Researcher: How does a nanobody grip a surface where greasy and charged side chains lie side by side, across both helix and strand? That is the problem with this ABM domain-containing protein from Chloroflexota.

Target: MGIRLVVSMQALPGKREVFIEESRQNAARVQNEKGCIEFKYLQDIEDPDNFILLENWADQESLELHWEGLRSRPPRSEEIRIMHGMERYEYTEGN

Starting nanobody: EVQLVESGGGLVQAGGSLRLSCVASGIILELKYLAWYRQPPGNERDWVATIFNTKLQYADSVKGRFTVSRDNAKNTLYLQMNSLEPEDTATYYCWDLMNLIWGQGTLVTVSS

Backbone model:
């Protein structure tokens, strides 16, 4: 059972550049994790402080390993961005 | 320290109802991104439902039967489970995305 996550977030005023750089580094790191199929930040062309993170994980076990890895790292600061939504979609490989 | 404690599990006959509670300490639930998961015996953990601020999302297998609600005054997340089926038998867990923590789980057994 594959997992698609769609995470909505917004960089706080004056924090767009630091958010982009931290996100670039985060995506580069996460893309190599077990079961990570996609981990990509997208910027809203109508509101450049608004971002979508697209995550695609092979299974729940891989996603939980990813979460465990996050616990050993400093949390992302709420002084840089806020997360205001996450949608989860489960799928069987479409083959 | 943030802790999540589930309660309300038990044995119920098919067609019955249960309400699970997840009491949080060390967090403010209004600002939390919380979810219910369940782990059937011998299987991986399955997603059940999520509440992000005021937005709710349910797994297809529970839509129309399960309802999530929140009582901010009690720092408590609820899962109302109606029309229970034997396939709903599992240990149910509360998950906090912000703090990356699970509760200890509460067992729900649905008998035929």
């Amino acid at each position: 059972m594959g997992i698609r996550l769609v995470v909505s977030m917004q960089a706080l005023p004056g924090k767009r550049e630091v958010f982009i750089e931290e996100s670039r580094q985060n995506a580069a790191r996460v893309q190599n994790e077990k079961g990570c199929i996609e981990f990509k930040y997208l910027q809203d062309i109508e509101d450049p402080d608004n971002f979508i993170l697209l995550e695609n994980w092979a299974d729940q076990e891989s996603l939980e390993l990813h979460w465990e890895g996050l616990r050993s790292r400093p949390p992302r600061s709420e002084e840089i961005r806020i997360m205001h939504g996450m949608e989860r979609y489960e799928y069987t490989e479409g083959n | 320290e943030v802790q999540l404690v589930e309660s309300g599990g038990g044995l119920v006959q098919a067609g019955g109802s249960l309400r699970l509670s997840c009491v949080a300490s060390g967090i403010i639930l209004e600002l939390k991104y919380l979810a219910w998961y369940r782990q059937p015996p011998g299987n991986e953990r399955d997603w059940v439902a999520t509440i992000f601020n005021t937005k709710l999302q349910y797994a297809d297998s529970v839509k129309g039967r399960f309802t999530v609600s929140r009582d901010n005054a009690k720092n408590t997340l609820y899962l109302q489970m109606n029309s229970l089926e034997p396939e709903d038998t599992a240990t149910y867990y509360c998950w906090d995305l912000m703090n990356l923590i699970w509760g200890q789980g509460t067992l729900v057994t649905v008998s035929s």

Modeller: Every structure and outcome here is a computed prediction, not an assay result. Numbering is sequential along each chain, with no antibody scheme. Mutated residues are always the binder's, and their contact partners the target's.

Researcher: What does Q57N/L100W do? Q57 in CDR2 rests on E87 and R88, hydrogen-bonding to R88's backbone. L100 in CDR3 lies against W67, L70 and R71, with its backbone bonded to R71.

Modeller: It is expected to hurt badly, leaving no reliable pose. Asparagine may fall short of the strand, or tryptophan may crowd the helix. The start remains the running best.

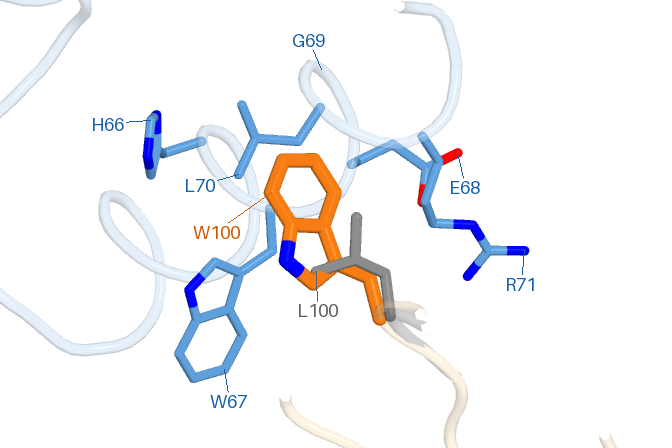
L100W overlaid on the earlier pose near target W67, L70 and R71, with old side chains gray, new ones orange and the target blue. Each close-up shows one of several predicted models, with close polar atoms joined by dashes; the text goes by what most predictions agree on, which may be fewer bonds.

Researcher: And F52N/L97P/L100N? Besides L100's helix contacts, F52 in CDR2 covers G85 and M86, and L97 in CDR3 meets M83 and M86.

Modeller: This too is expected to hurt greatly, with no dependable placement. The asparagines remove nonpolar surface and proline restricts the loop; any could be responsible.

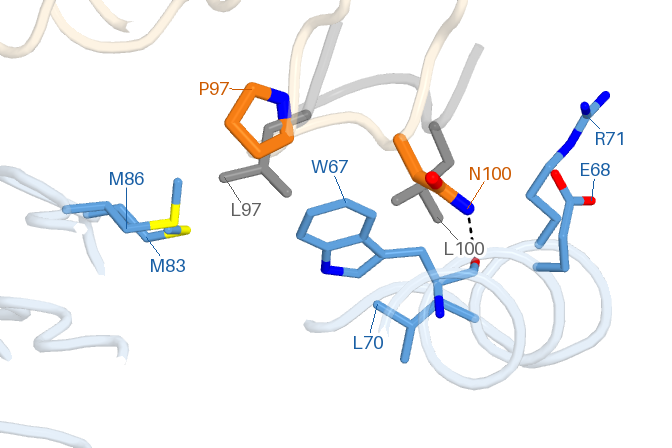
L97P and L100N with target W67, L70, R71, M83 and M86.

Researcher: What about K55R/L97R? K55 in CDR2 has no steady partner, while L97 touches those methionines.

Modeller: The pair is expected to help and becomes the running best. R55 forms a salt bridge with E87, and R97 lies against W67. Binder Y33 trades its hydrogen bond to M83's backbone for contact with M86. Arginine suits both carboxylates and aromatic rings, so either mutation may contribute.

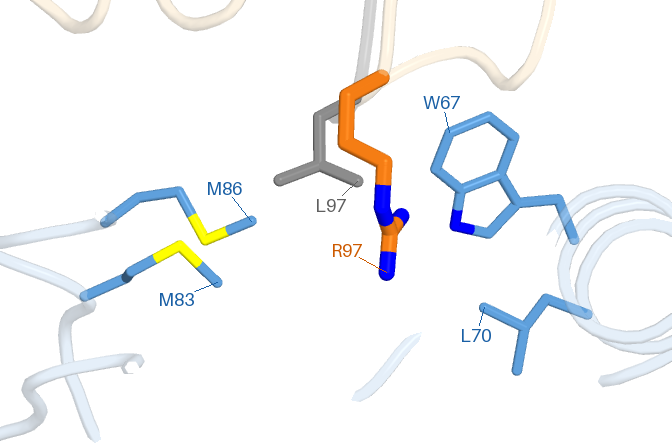
L97R among target W67, L70, M83 and M86.

Researcher: Then R55K/L100R, changing E87's partner and the leucine on the helix?

Modeller: Expect it to hurt severely; no convincing pose emerges. The start docked with lysine at 55, so suspicion falls on R100, a positive charge near target R71.

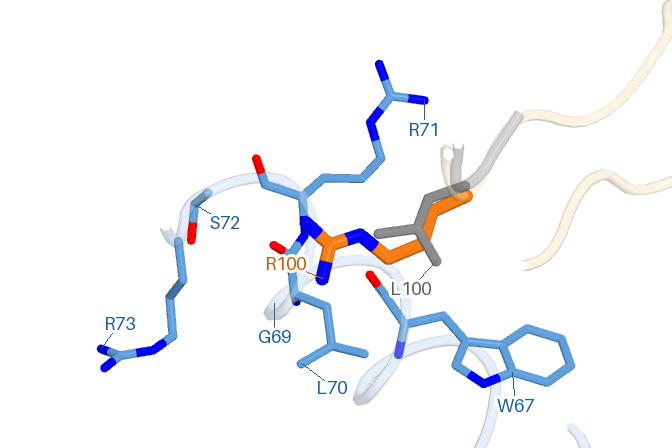
L100R overlaid on the earlier pose by target W67, L70 and R71.

Researcher: How about Y33R/F52V? Y33 in CDR1 touches M86, and F52 now spans M83 through M86.

Modeller: The mutant is expected to hurt a great deal, and its position is uncertain. Replacing both rings with a charge and a small branched side chain probably covers that strand poorly.

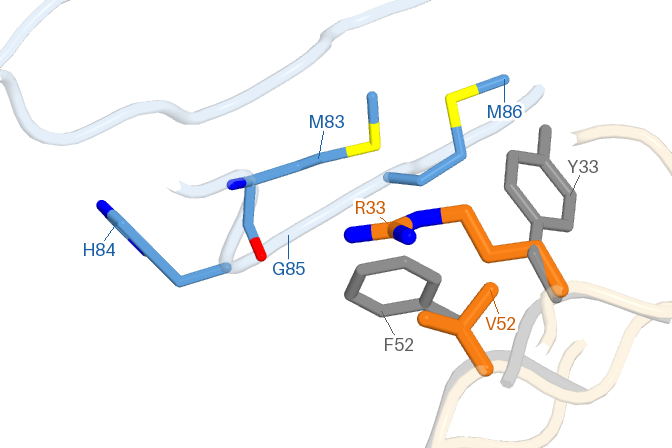
Y33R and F52V overlaid on the earlier pose beside target M83 through M86.

Researcher: And F52Y/I101V? F52 has those same contacts, and I101 in CDR3 grazes R71.

Modeller: It is expected to hurt, so it is dropped. Y52 hydrogen-bonds to H84's backbone and touches H84 and G85, but leaves both methionines. V101 still grazes R71. The new bond may not repay the lost packing, though other contacts shift too.

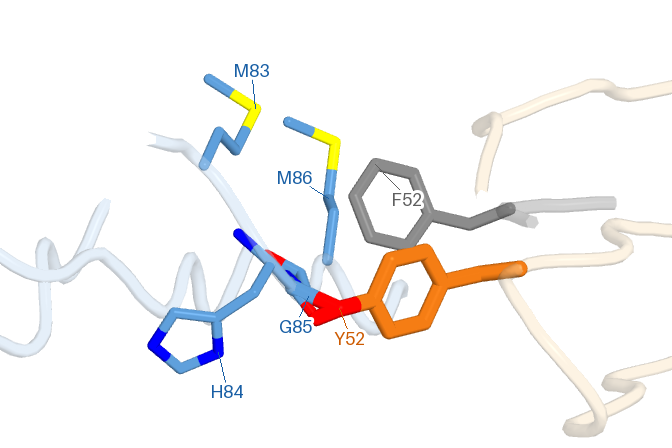
F52Y beside target M83, H84, G85 and M86.

Researcher: What of Y33I/R97Y/N99E? Y33 touches M86, R97 touches W67, and N99 in CDR3 has no steady contact.

Modeller: These are expected to help, making a new running best. I33 covers M83, G85 and M86, Y97 spans W67 and M86, and E99's backbone hydrogen-bonds to R71. Binder M98 gains M83, while F52 leaves the methionines. Better nonpolar coverage is a plausible reason, but no mutation is isolated.

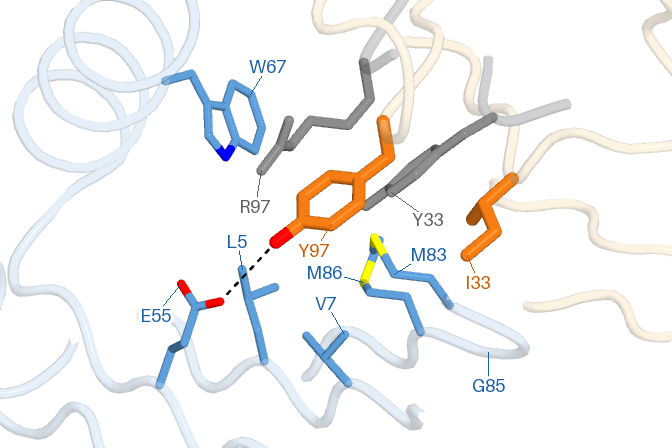
Y33I and R97Y near target W67, M83, G85 and M86.

Researcher: Next is F52L/Y97F/L100K. F52 now rests on H84, Y97 on W67 and M86, and L100 on the helix.

Modeller: They are expected to hurt heavily, with no trustworthy pose. Lysine near target R71 echoes the earlier arginine, although the other mutations could matter.

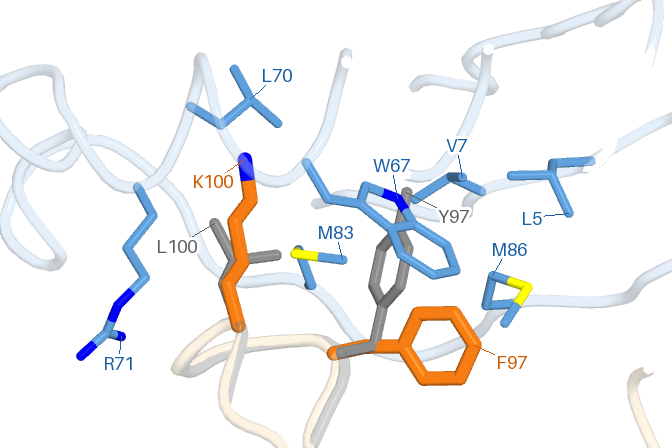
Y97F and L100K overlaid on the earlier pose near target W67, R71 and M86.

Researcher: And Y97L/L100Y, swapping two residues that both touch W67?

Modeller: The swap is expected to hurt sharply and cannot be placed reliably. Leucine at 97 docked in the start, so tyrosine's bulk or hydroxyl at 100 seems likelier to blame.

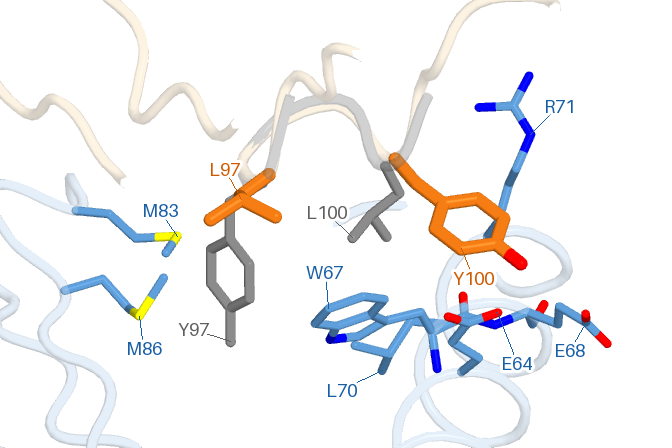
Y97L and L100Y overlaid on the earlier pose around target W67, L70, R71 and M86.

Researcher: What about K32H/N53R, in CDR1 and CDR2? Neither old residue steadily touches the target.

Modeller: This mutant is expected to help and takes over as the running best. Neither new residue makes steady contact, and binder R55 loses its bridge to E87. The contacts don't explain the gain.

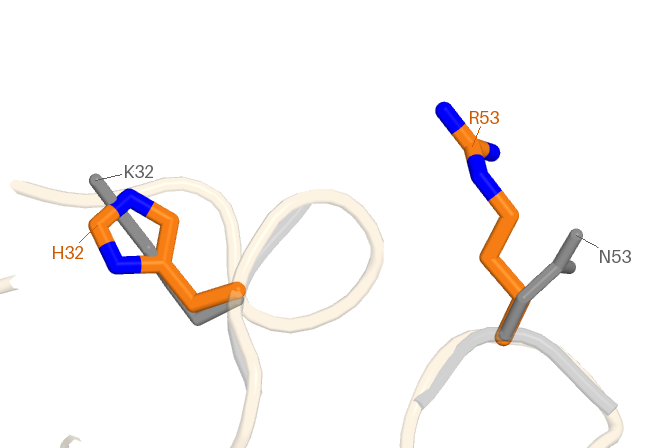
K32H and N53R, with no target residue near enough to draw.

Researcher: And W95L/E99Y in CDR3? W95 lies against W67, and E99 now only brushes R71.

Modeller: Together they are expected to hurt. L95 still meets W67 and Y99 hydrogen-bonds to E78, but binder I33, I101 and W102 lose M83, R71 and E64 respectively. The smaller leucine may support the surrounding packing less well.

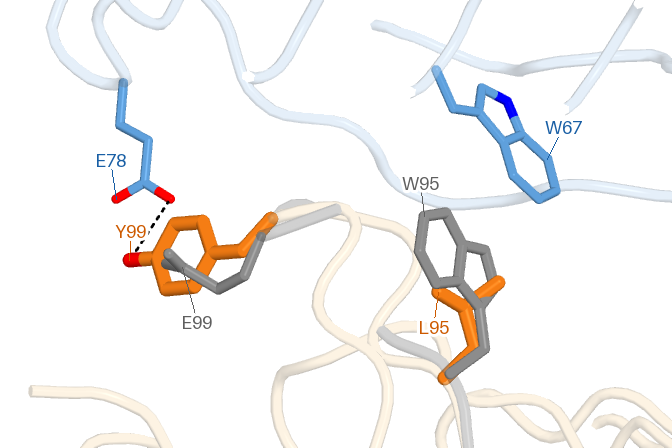
W95L and E99Y with target W67 and E78.

Researcher: How does I33Q/I101D fare? I33 covers M83, G85 and M86, and I101 now leans on R71.

Modeller: It is expected to hurt substantially. Q33 hydrogen-bonds to M86's backbone but loses M83, and D101 forms a salt bridge with R71. Polar groups give up water to make such bonds, which may make them a poor trade for isoleucine's packing.

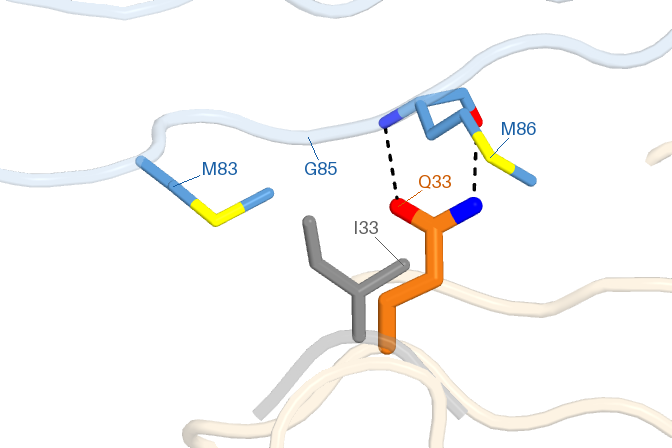
I33Q against target M83, G85 and M86.

Researcher: And L31R/L56I, at CDR1 and CDR2 positions without steady partners?

Modeller: It is expected to make no real difference, so the running best stays. Neither new residue engages the target. Binder R55 regains E87, suggesting that bridge counts for little.

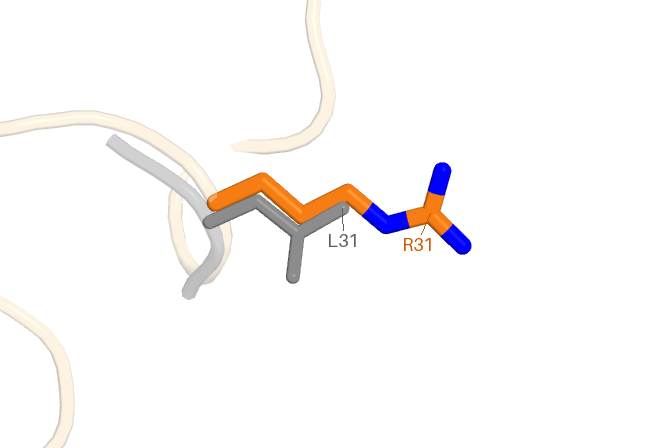
L31R, with no target residue close enough to show.

Researcher: What about I33M/T50I/L100F? I33 and L100 have their usual contacts, and T50 in CDR2 skims M86.

Modeller: The combination is expected to hurt. M33 keeps the same partners, and I50 skims M86 and R88. F100 still meets W67, L70 and R71 but loses the backbone hydrogen bond, and binder I101 leaves R71. The ring may fit only by shifting the loop.

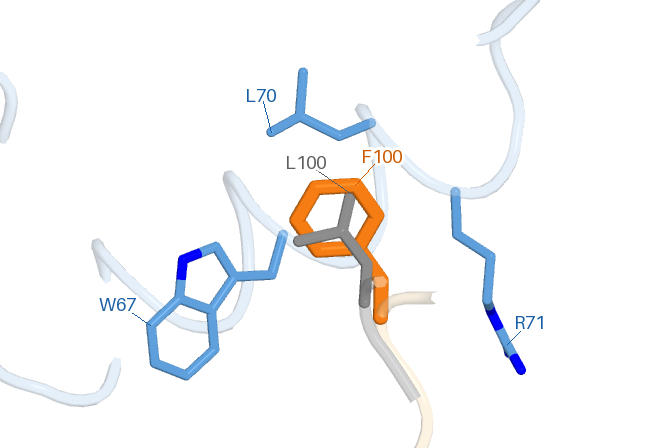
L100F against target W67, L70 and R71.

Researcher: Then L56I/Y97L? L56 has no steady partner, and Y97 spans W67 and M86.

Modeller: This is expected to hurt as well. I56 stays clear, and L97 keeps both partners. Since L56I appeared in a neutral mutant, Y97L is the likelier cause; tyrosine's broader ring probably fills the space better.

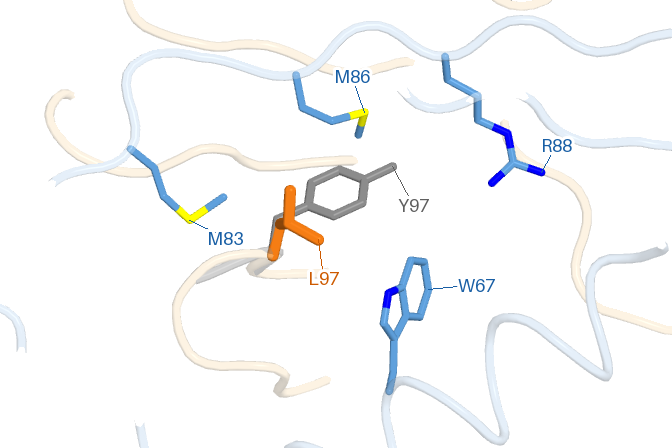
Y97L near target W67, M83, M86 and R88.

Researcher: And I33N/T50E/E99Y? I33 covers M83, G85 and M86, T50 skims M86, and E99 brushes R71.

Modeller: Expect these to hurt considerably. N33 keeps only M86, E50 barely reaches M86, E87 and R88, and Y99 only grazes R71 and E78. Lost nonpolar cover and an acid without a firm partner may both cost.

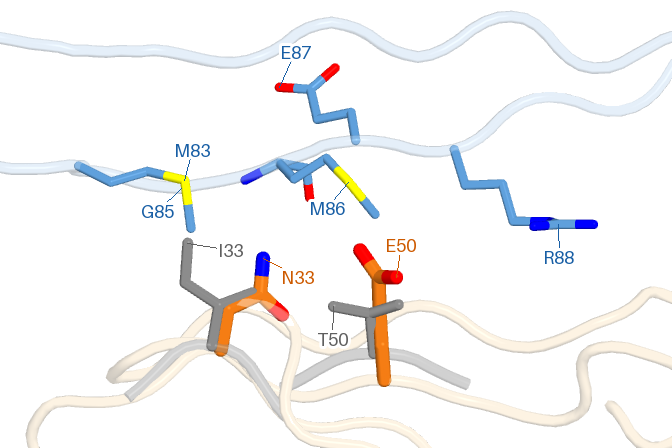
I33N and T50E beside target M83, G85, M86, E87 and R88.

Researcher: What of R55S/L100D? R55 now just grazes H84, and L100 lies on W67, L70 and R71.

Modeller: The mutant is expected to hurt severely, with no credible pose. Despite R71's opposite charge, aspartate probably cannot replace leucine against W67 and L70.

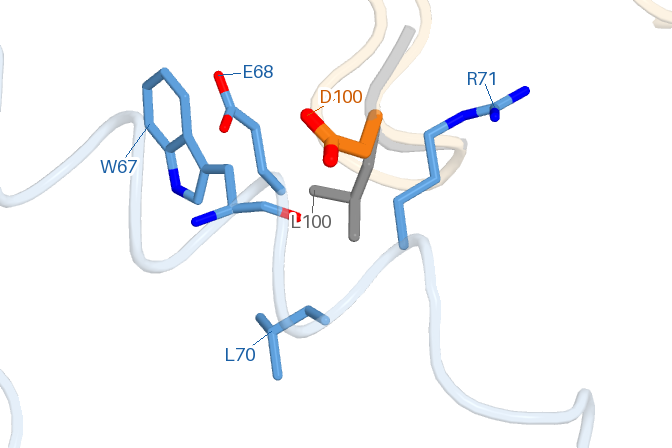
L100D overlaid on the earlier pose near target W67, L70 and R71.

Researcher: Which design is best overall?

Modeller: The one carrying K32H/Y33I/N53R/K55R/L97Y/N99E. It has a confidently modelled interface and is predicted to bind far better than the start.

Final nanobody: EVQLVESGGGLVQAGGSLRLSCVASGIILELHILAWYRQPPGNERDWVATIFRTRLQYADSVKGRFTVSRDNAKNTLYLQMNSLEPEDTATYYCWDYMELIWGQGTLVTVSS

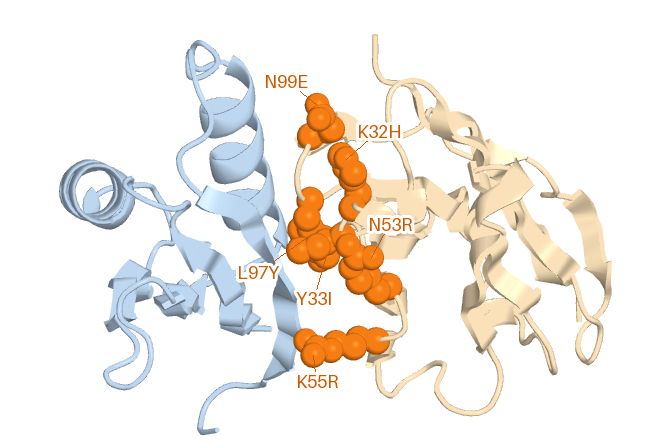
The final complex, with the target pale blue, the binder pale orange and side chains differing from the start as orange spheres.

Researcher: So what does this target want?

Modeller: The predictions favor nonpolar cover over the target's W67, L70, M83 and M86. That means binder leucine at 100, tryptophan at 95, tyrosine at 97, isoleucine at 33 and 101, and phenylalanine at 52, beside target H84. Around these, binder Q57 and Y37 hydrogen-bond to R88, W47 rests on it, R45 pairs with E64, and W102 meets E64 and W67.

The predictions disfavor polar replacements at 33 and trading packing for hydrogen bonds or salt bridges. Above all, they favor keeping L100: every mutant replacing it is expected to hurt, although each carries other mutations too.